# Side-chain choices in a minibinder for Heme-binding protein

The target is Heme-binding protein: MKKILMLAALCSLGSLSAFSANATITQTILSAEDAAKLITVATEKAQSLHANVCIAIVDQAGQLMSFKRMDNAPVGCIDSSILKARAGALYHTPTDKYMGRANGAEPAIATLPGMVPLGGGNPIVYRDAVIGSVGVSGSANPNEIEIAKAAAESLK

The starting binder is: SEARHRRHVLMRLRFLLRISEALAPQHPDPRRARRMIRAIRRAIRRLKAGEDPARAKAEMLRLFAAAKRVFWW

In silico complex, binder last:
């Protein structure tokens, strides 16, 4: 009950000016395992179409999680598949829908940051949330759209 | 209107330039990539200088097809 005890109590009271977080959220995150499975599904779809492509899987922030360049896919498809995947993740819609809008009445959407209004990017939706995206390049655009869609929709 | 048509073609050409410039640094044939980018820049200059928008749109469609082959997007 000496002067030292009173100083310790005052120091402890002075350190209580923080606040508790009570507005945090929980989000579903695409796993590396499921990203690898999406690559397998996309590869099988590409093979069925006789297409040799690059396949990129990105997370919800558009960052690369998994990638495959199929044999005989042109090296130029590496970056373009990643950019298409990222646009799908950032804007939550298949990039062929944005391609239609940009070619039509809304060319200004091509000026959005990270927007790629070229078909072949497809968001991965799980329980109504975009948790990532698939990007496909290196073939005719209808093939790229179909491959990206098949992979993205395979996660249930 | 012609002004709206000119704006639409210009925005699409500017997107094509932007994506081509983003893909060029890693291109295995830098001379081919640079030639493609120069062609896109010339089309933009002609349109801004008053080229007929319908003619500019036809050139833009050719440039999109060519750029897809050069850059594999």
């Amino acid at each position: 009950m000496k002067k030292i005890l009173m100083l310790a109590a005052l120091c402890s009271l002075g350190s209580l000016s923080a606040f508790s977080a009570n507005a945090t959220i929980t989000q579903t995150i695409l796993s590396a395992e499921d990203a690898a499975k999406l690559i397998t599904v996309a590869t099988e779809k590409a093979q069925s179409l006789h297409a040799n492509v690059c396949i990129a899987i990105v997370d919800q922030a558009g960052q690369l999680m998994s990638f495959k360049r199929m044999d005989n896919a042109p090296v130029g498809c590496i970056d373009s598949s990643i950019l298409k995947a990222r646009a799908g993740a950032l804007y939550h819609t298949p990039t062929d829908k944005y391609m239609g809008r940009a070619n039509g009445a809304e060319p200004a959407i091509a000026t959005l940051p990270g927007m790629v209004p070229l078909g072949g990017g497809n968001p991965i939706v799980y329980r109504d949330a975009v948790i990532g995206s698939v990007g496909v390049s290196g073939s005719a655009n209808p093939n790229e759209i179909e491959i990206a869609k098949a992979a993205a929709e395979s996660l249930k | 209107s012609e002004a709206r048509h000119r704006r639409h073609v210009l925005m699409r050409l500017r997107f094509l330039l932007r994506i081509s410039e983003a893909l060029a640094p890693q291109h295995p044939d830098p001379r081919r990539a640079r030639r493609m980018i120069r062609a896109i820049r010339r089309a933009i200059r002609r349109l801004k200088a008053g080229e007929d928008p319908a003619r500019a749109k036809a050139e833009m469609l050719r440039l999109f097809a060519a750029a897809k082959r050069v850059f594999w997007w």

Every structure and outcome here is a computed prediction, with no laboratory measurement behind it.

## The binder's tail and helix 3

Step 1 makes two replacements in the binder's C-terminal loop, Trp72Gly and Trp73Phe. Compared with the starting design, the pair is predicted to enhance affinity greatly. Gly72 gives up tryptophan's packing against target Pro74, Gly76 and Cys77 but keeps the backbone hydrogen bond to Ser80. Phe73 still meets target Leu118 and adds a backbone hydrogen bond to Lys84. Less bulk may let the tail settle better. This variant becomes the current lead, on which each step builds until a better one displaces it.

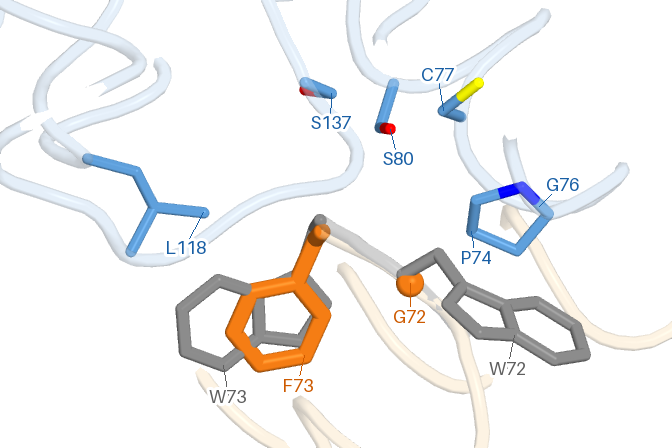
Trp72Gly and Trp73Phe near target Pro74, Ser80 and Leu118, with old side chains gray, new ones orange and target residues blue. The close-ups each come from a single predicted structure, whose polar contacts are dashed; some don't hold up in repeat predictions, and the text doesn't count them.

Step 2 pairs Phe64Val in helix 3 with Phe73Leu. This binder is predicted to underperform the current lead by far. Both rings reach target Leu118, Phe64 only marginally, and smaller side chains may cover it poorly. The variant has no reliable pose in which to check this.

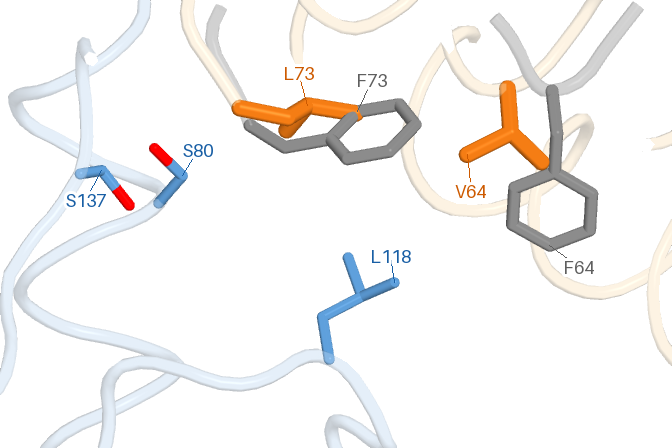
Phe64Val and Phe73Leu near target Ser80, Leu118 and Ser137.

## Along helix 1

In step 3, grafting Ile19Asn and Gln26Leu onto the current lead loosens its predicted grip. Position 19 loses a light touch on target Leu83, while position 26 trades a hydrogen bond to target Asp79 for packing against Val75. Binder Met11 also moves from target Pro107 and Ala108 to Thr111, suggesting a wider shift in the pose.

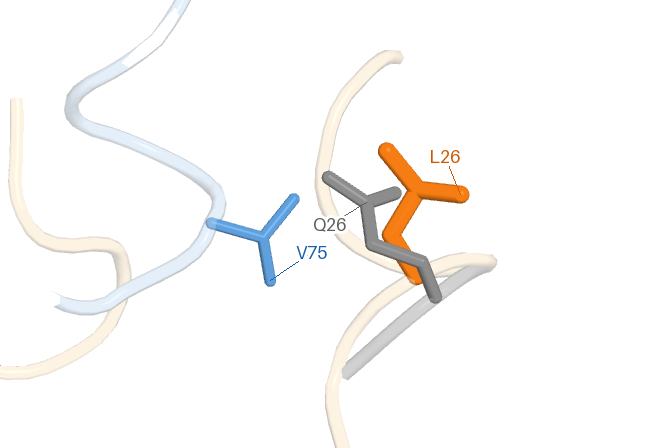
Gln26Leu near target Val75, with the old binder laid onto the new pose.

Step 4, Arg12Tyr with Leu23Asn, is predicted to reduce affinity sharply. In the current lead, Arg12 hydrogen-bonds to the backbone of target Asn103, and Leu23 rests against target Asp79 and Ser80. Tyrosine lacks arginine's flexible reach and asparagine offers less nonpolar surface, but the variant cannot be placed with confidence, so either could be responsible.

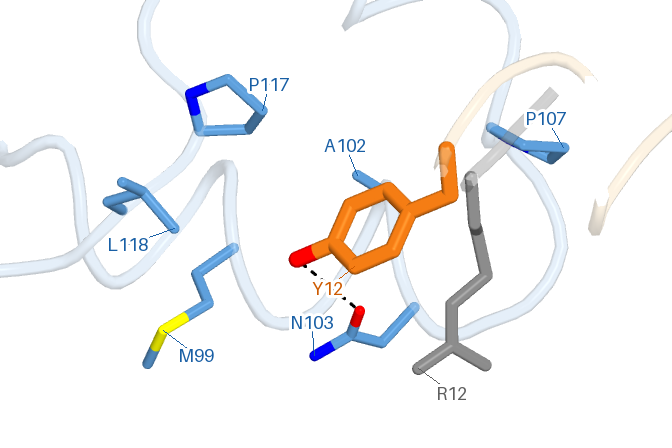
Arg12Tyr near target Ala102, Asn103 and Pro107.

In step 5, the binder with Arg18Val and Phe64Leu is expected to fall far short of the current lead. Arg18 donates hydrogen bonds to the backbone of target Ala110 and Met115, which a valine side chain cannot do. The ring near target Leu118 also disappears, and no dependable pose emerges.

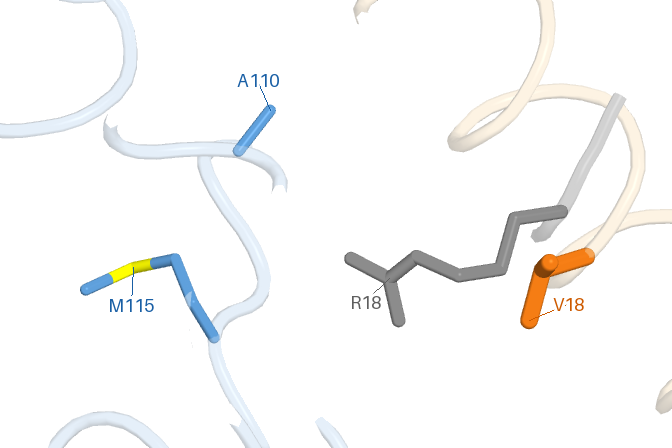
Arg18Val near target Ala110 and Met115.

## Helix 3, with helix 1 and the tail

Step 6 grafts Met11Gln in helix 1 and Phe71Ser in helix 3 onto the current lead, greatly weakening its modelled hold. Met11 lies against target Pro107 and Ala108, a nonpolar patch that probably suits an amide less well. Phe71 only grazes target Gly76. The variant's own contacts are uncertain.

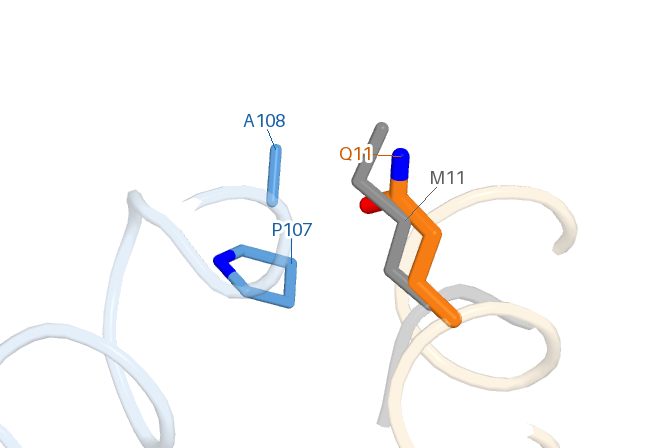
Met11Gln near target Pro107 and Ala108.

Step 7 combines Phe71Asn with Gly72Ser and is predicted to lower affinity steeply. The current lead has only the faint Phe71 contact here, plus the backbone bond from Gly72 to target Ser80. These contacts do not explain so large a loss, and the new pose is unresolved.

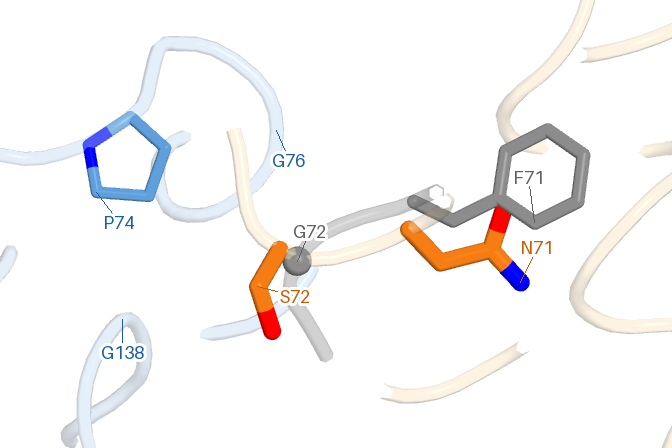
Phe71Asn and Gly72Ser near target Pro74, Gly76 and Gly138, with the variant laid onto the earlier design's pose.

In step 8, the binder with Arg12Gln and Phe71Thr is predicted to trail the current lead badly. It too lacks a trustworthy pose. Glutamine may be too short to reproduce arginine's bond to target Asn103. However, three different polar replacements of Phe71 now accompany large losses, so that ring may matter, perhaps by supporting the binder's own fold.

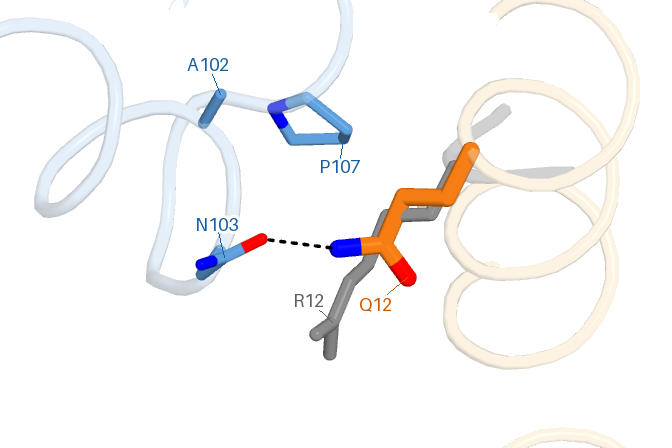
Arg12Gln near target Ala102, Asn103 and Pro107.

In step 9, adding Met60Tyr in helix 3 and Gly72Ser improves the predicted grip. Tyr60 brushes target Asn103, whereas methionine has no steady contact. Ser72 keeps the backbone bond to target Ser80 and adds packing against Pro74, Gly76 and Cys77. Elsewhere, binder Arg12 gains a bond to the backbone of target Gly104, and Phe64 settles against target Leu118. Both replacements pass into the current lead. Since serine is accommodated here, Phe71Asn looks the likelier cause of the loss in step 7.

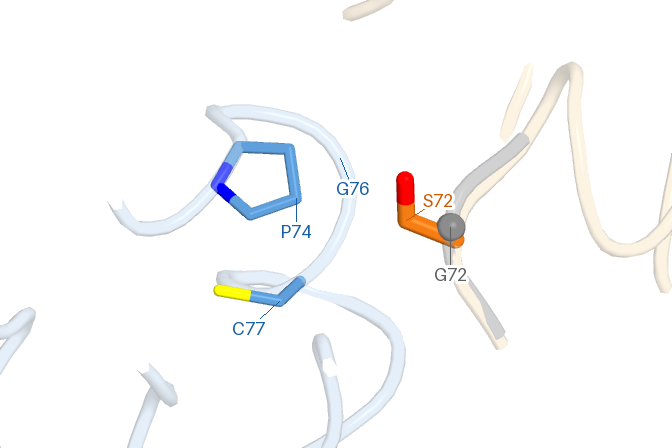
Gly72Ser near target Pro74, Gly76 and Cys77.

## Around the target's Asp79

Step 10 places His8Trp and Leu23His in helix 1 and is predicted to reduce affinity greatly. His8 lies against target Ala105 and Pro107, and Leu23 against target Asp79 and Ser80. A bulkier ring at the first site or a polar ring at the second may fit poorly, though no reliable pose shows which.

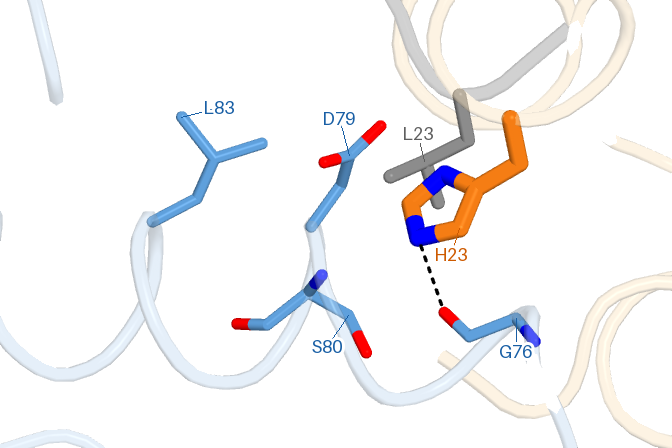
Leu23His near target Gly76, Asp79, Ser80 and Leu83.

In step 11, the binder with Ala22Phe and Gln26Lys, both in helix 1, is predicted to outbind the current lead. Phe22 packs against target Leu83, which alanine scarcely reaches. Lys26 turns a marginal contact with target Asp79 into a salt bridge. Both nonpolar packing and charge pairing plausibly help, but their shares cannot be separated. Binder Tyr60 also gains a hydrogen bond to target Asn103, while Arg18 loses its bond to target Met115. Both replacements are carried forward.

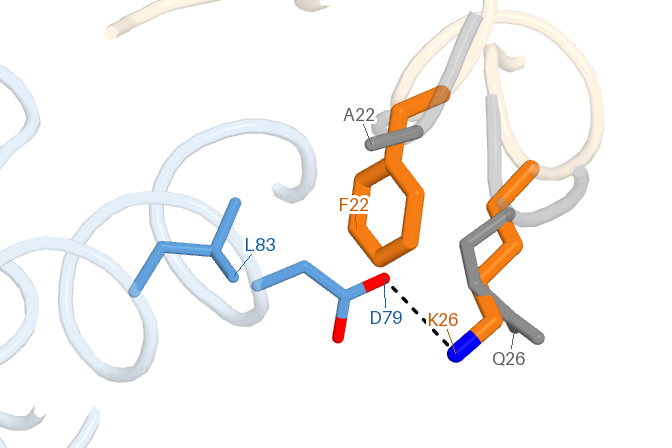
Ala22Phe and Gln26Lys near target Asp79 and Leu83.

## Around the target's Leu118

Step 12 grafts Phe64Val and Lys68Met onto helix 3 and greatly loosens the computed grip. In the current lead, Phe64 contacts target Leu118. Lys68, although near the like charge of target Lys84, forms a salt bridge with target Glu144, bonds to the Ser139 backbone and lies along Ala140 and Asn141. Methionine can supply neither polar interaction, which may help explain why the variant finds no convincing pose.

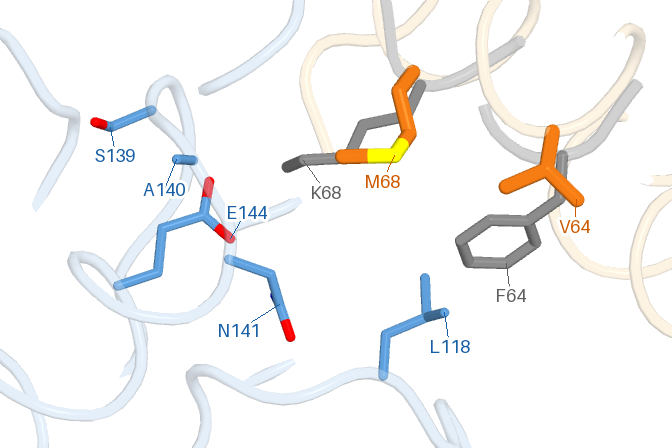
Phe64Val and Lys68Met near target Leu118, Ser139 and Glu144.

Step 13, Phe15Asn in helix 1 with Phe73Pro in the tail, is predicted to cut affinity severely. Phe15 covers target Ala110, Pro117 and Leu118, a nonpolar surface ill suited to asparagine. Proline removes another aromatic contact with Leu118 and constrains the backbone that bonds to target Lys84. Either change could be costly, and the new placement is uncertain.

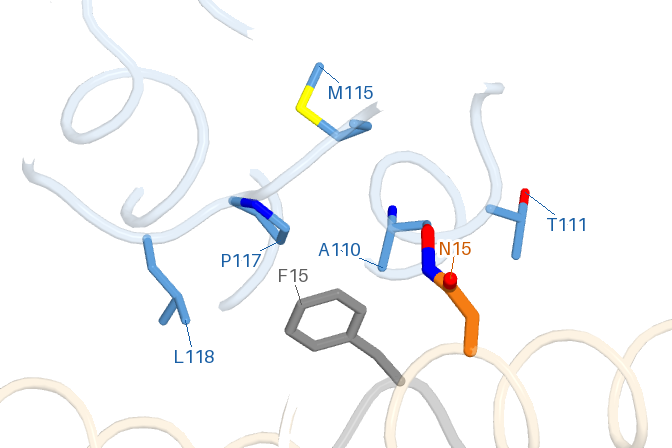
Phe15Asn near target Ala110, Pro117 and Leu118.

## The target's Ala102 to Ala108 stretch

In step 14, the binder with Arg12Leu and Leu23Glu is expected to underperform the current lead by a wide margin. Leu12 touches target Pro107 but forfeits arginine's hydrogen bonds to the backbone of Ala102, Asn103 and Gly104. Glu23 replaces leucine's packing with a negative charge beside target Asp79, where repulsion is likely. The tail also loses its backbone bonds to target Ser80 and Lys84.

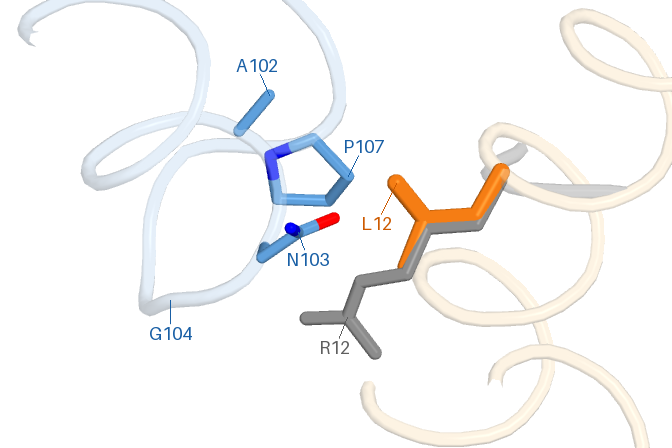
Arg12Leu near target Ala102, Asn103, Gly104 and Pro107.

In step 15, grafting Arg12Leu and Lys68Ser onto the current lead loosens its predicted grip. Leu12 again exchanges hydrogen bonds for contact with target Pro107, and Ser68 makes no lasting contact, losing the bridge to target Glu144. The drop is smaller than in step 14, suggesting that, alongside Leu12, Glu23 costs more than Ser68.

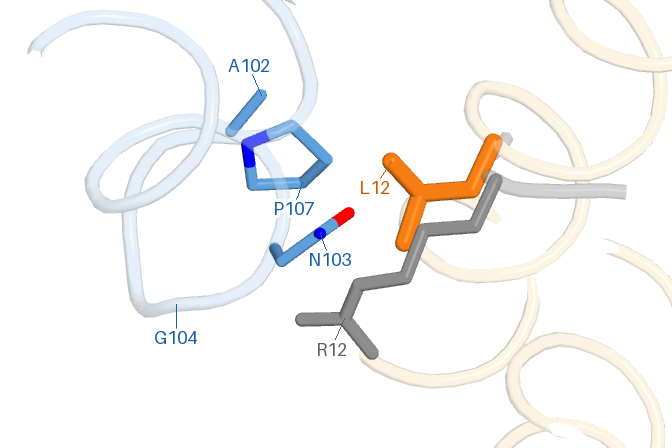
Arg12Leu beside target Ala102 through Gly104 and Pro107.

Step 16, Arg12Met with Ser72Ile, is predicted to reduce affinity. Met12 lies against target Ala102 and Pro107 but has no side-chain donor for their neighbouring backbone oxygens. Ile72 keeps serine's contacts, although adjacent Phe73 loses its bond to target Lys84. Lost hydrogen bonds at either site could account for the decline.

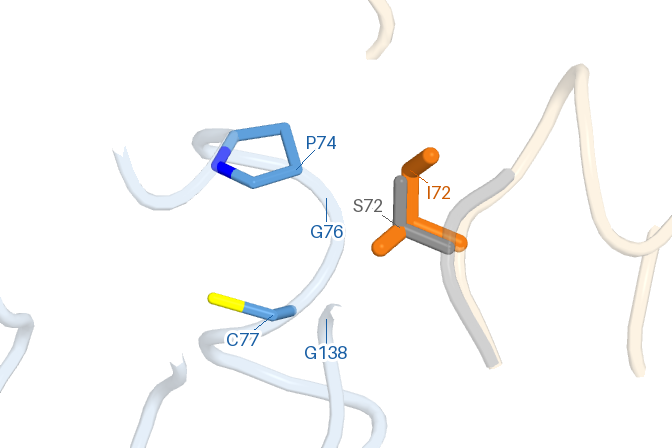
Ser72Ile near target Pro74, Gly76, Cys77 and Gly138.

In step 17, the binder with Met11Ile and Phe22Tyr is predicted to roughly match the current lead. Ile11 keeps contact with target Pro107 but not Ala108, and Tyr22 still meets target Leu83. Binder Tyr60 loses its hydrogen bond to target Asn103. The conservative replacements seem to preserve enough packing, but neither is carried forward.

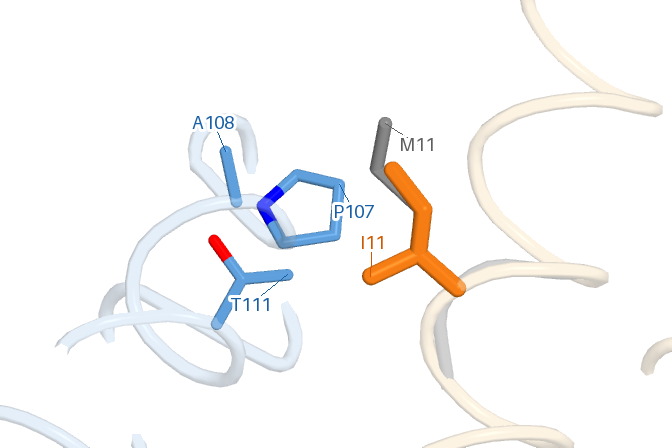
Met11Ile near target Pro107, Ala108 and Thr111.

## The interface as a whole

The best design overall is the one from step 11, predicted to bind far better than the start. It carries Ala22Phe, Gln26Lys, Met60Tyr, Trp72Ser and Trp73Phe.

Its sequence is: SEARHRRHVLMRLRFLLRISEFLAPKHPDPRRARRMIRAIRRAIRRLKAGEDPARAKAEYLRLFAAAKRVFSF

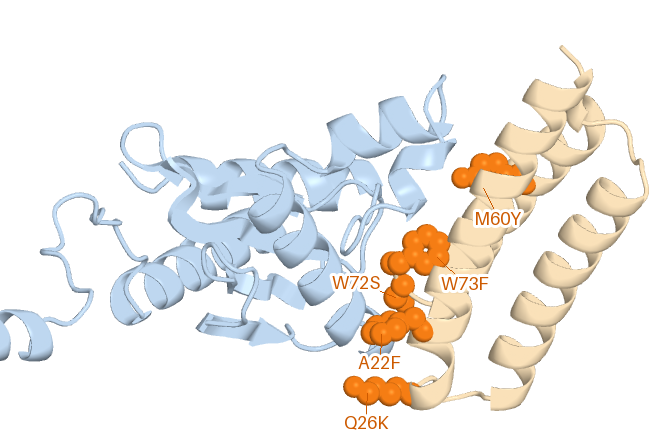
The whole final complex, with the target pale blue, the binder pale orange and side chains that differ from the start as orange spheres.

Because the replacements come in pairs, preferences at single positions are inferences. The predictions favor nonpolar cover for the target's nonpolar patches: phenylalanines at binder positions 15, 64 and 73 around target Leu118, an aromatic ring at 22 against target Leu83, and methionine or isoleucine at 11 against target Pro107. They also favor keeping binder Leu23 and Phe71, with a small residue such as serine at 72.

For polar contacts, they favor arginines at binder positions 12 and 18 to bond with the target's backbone, Tyr60 near target Asn103, and lysines at 26 and 68 opposite target Asp79 and Glu144. They argue against the pair of tryptophans in the tail, small polar residues at 15 or 71, removing the hydrogen-bond donors at 12, 18 or 68, and putting a polar or acidic side chain at 23, beside target Asp79.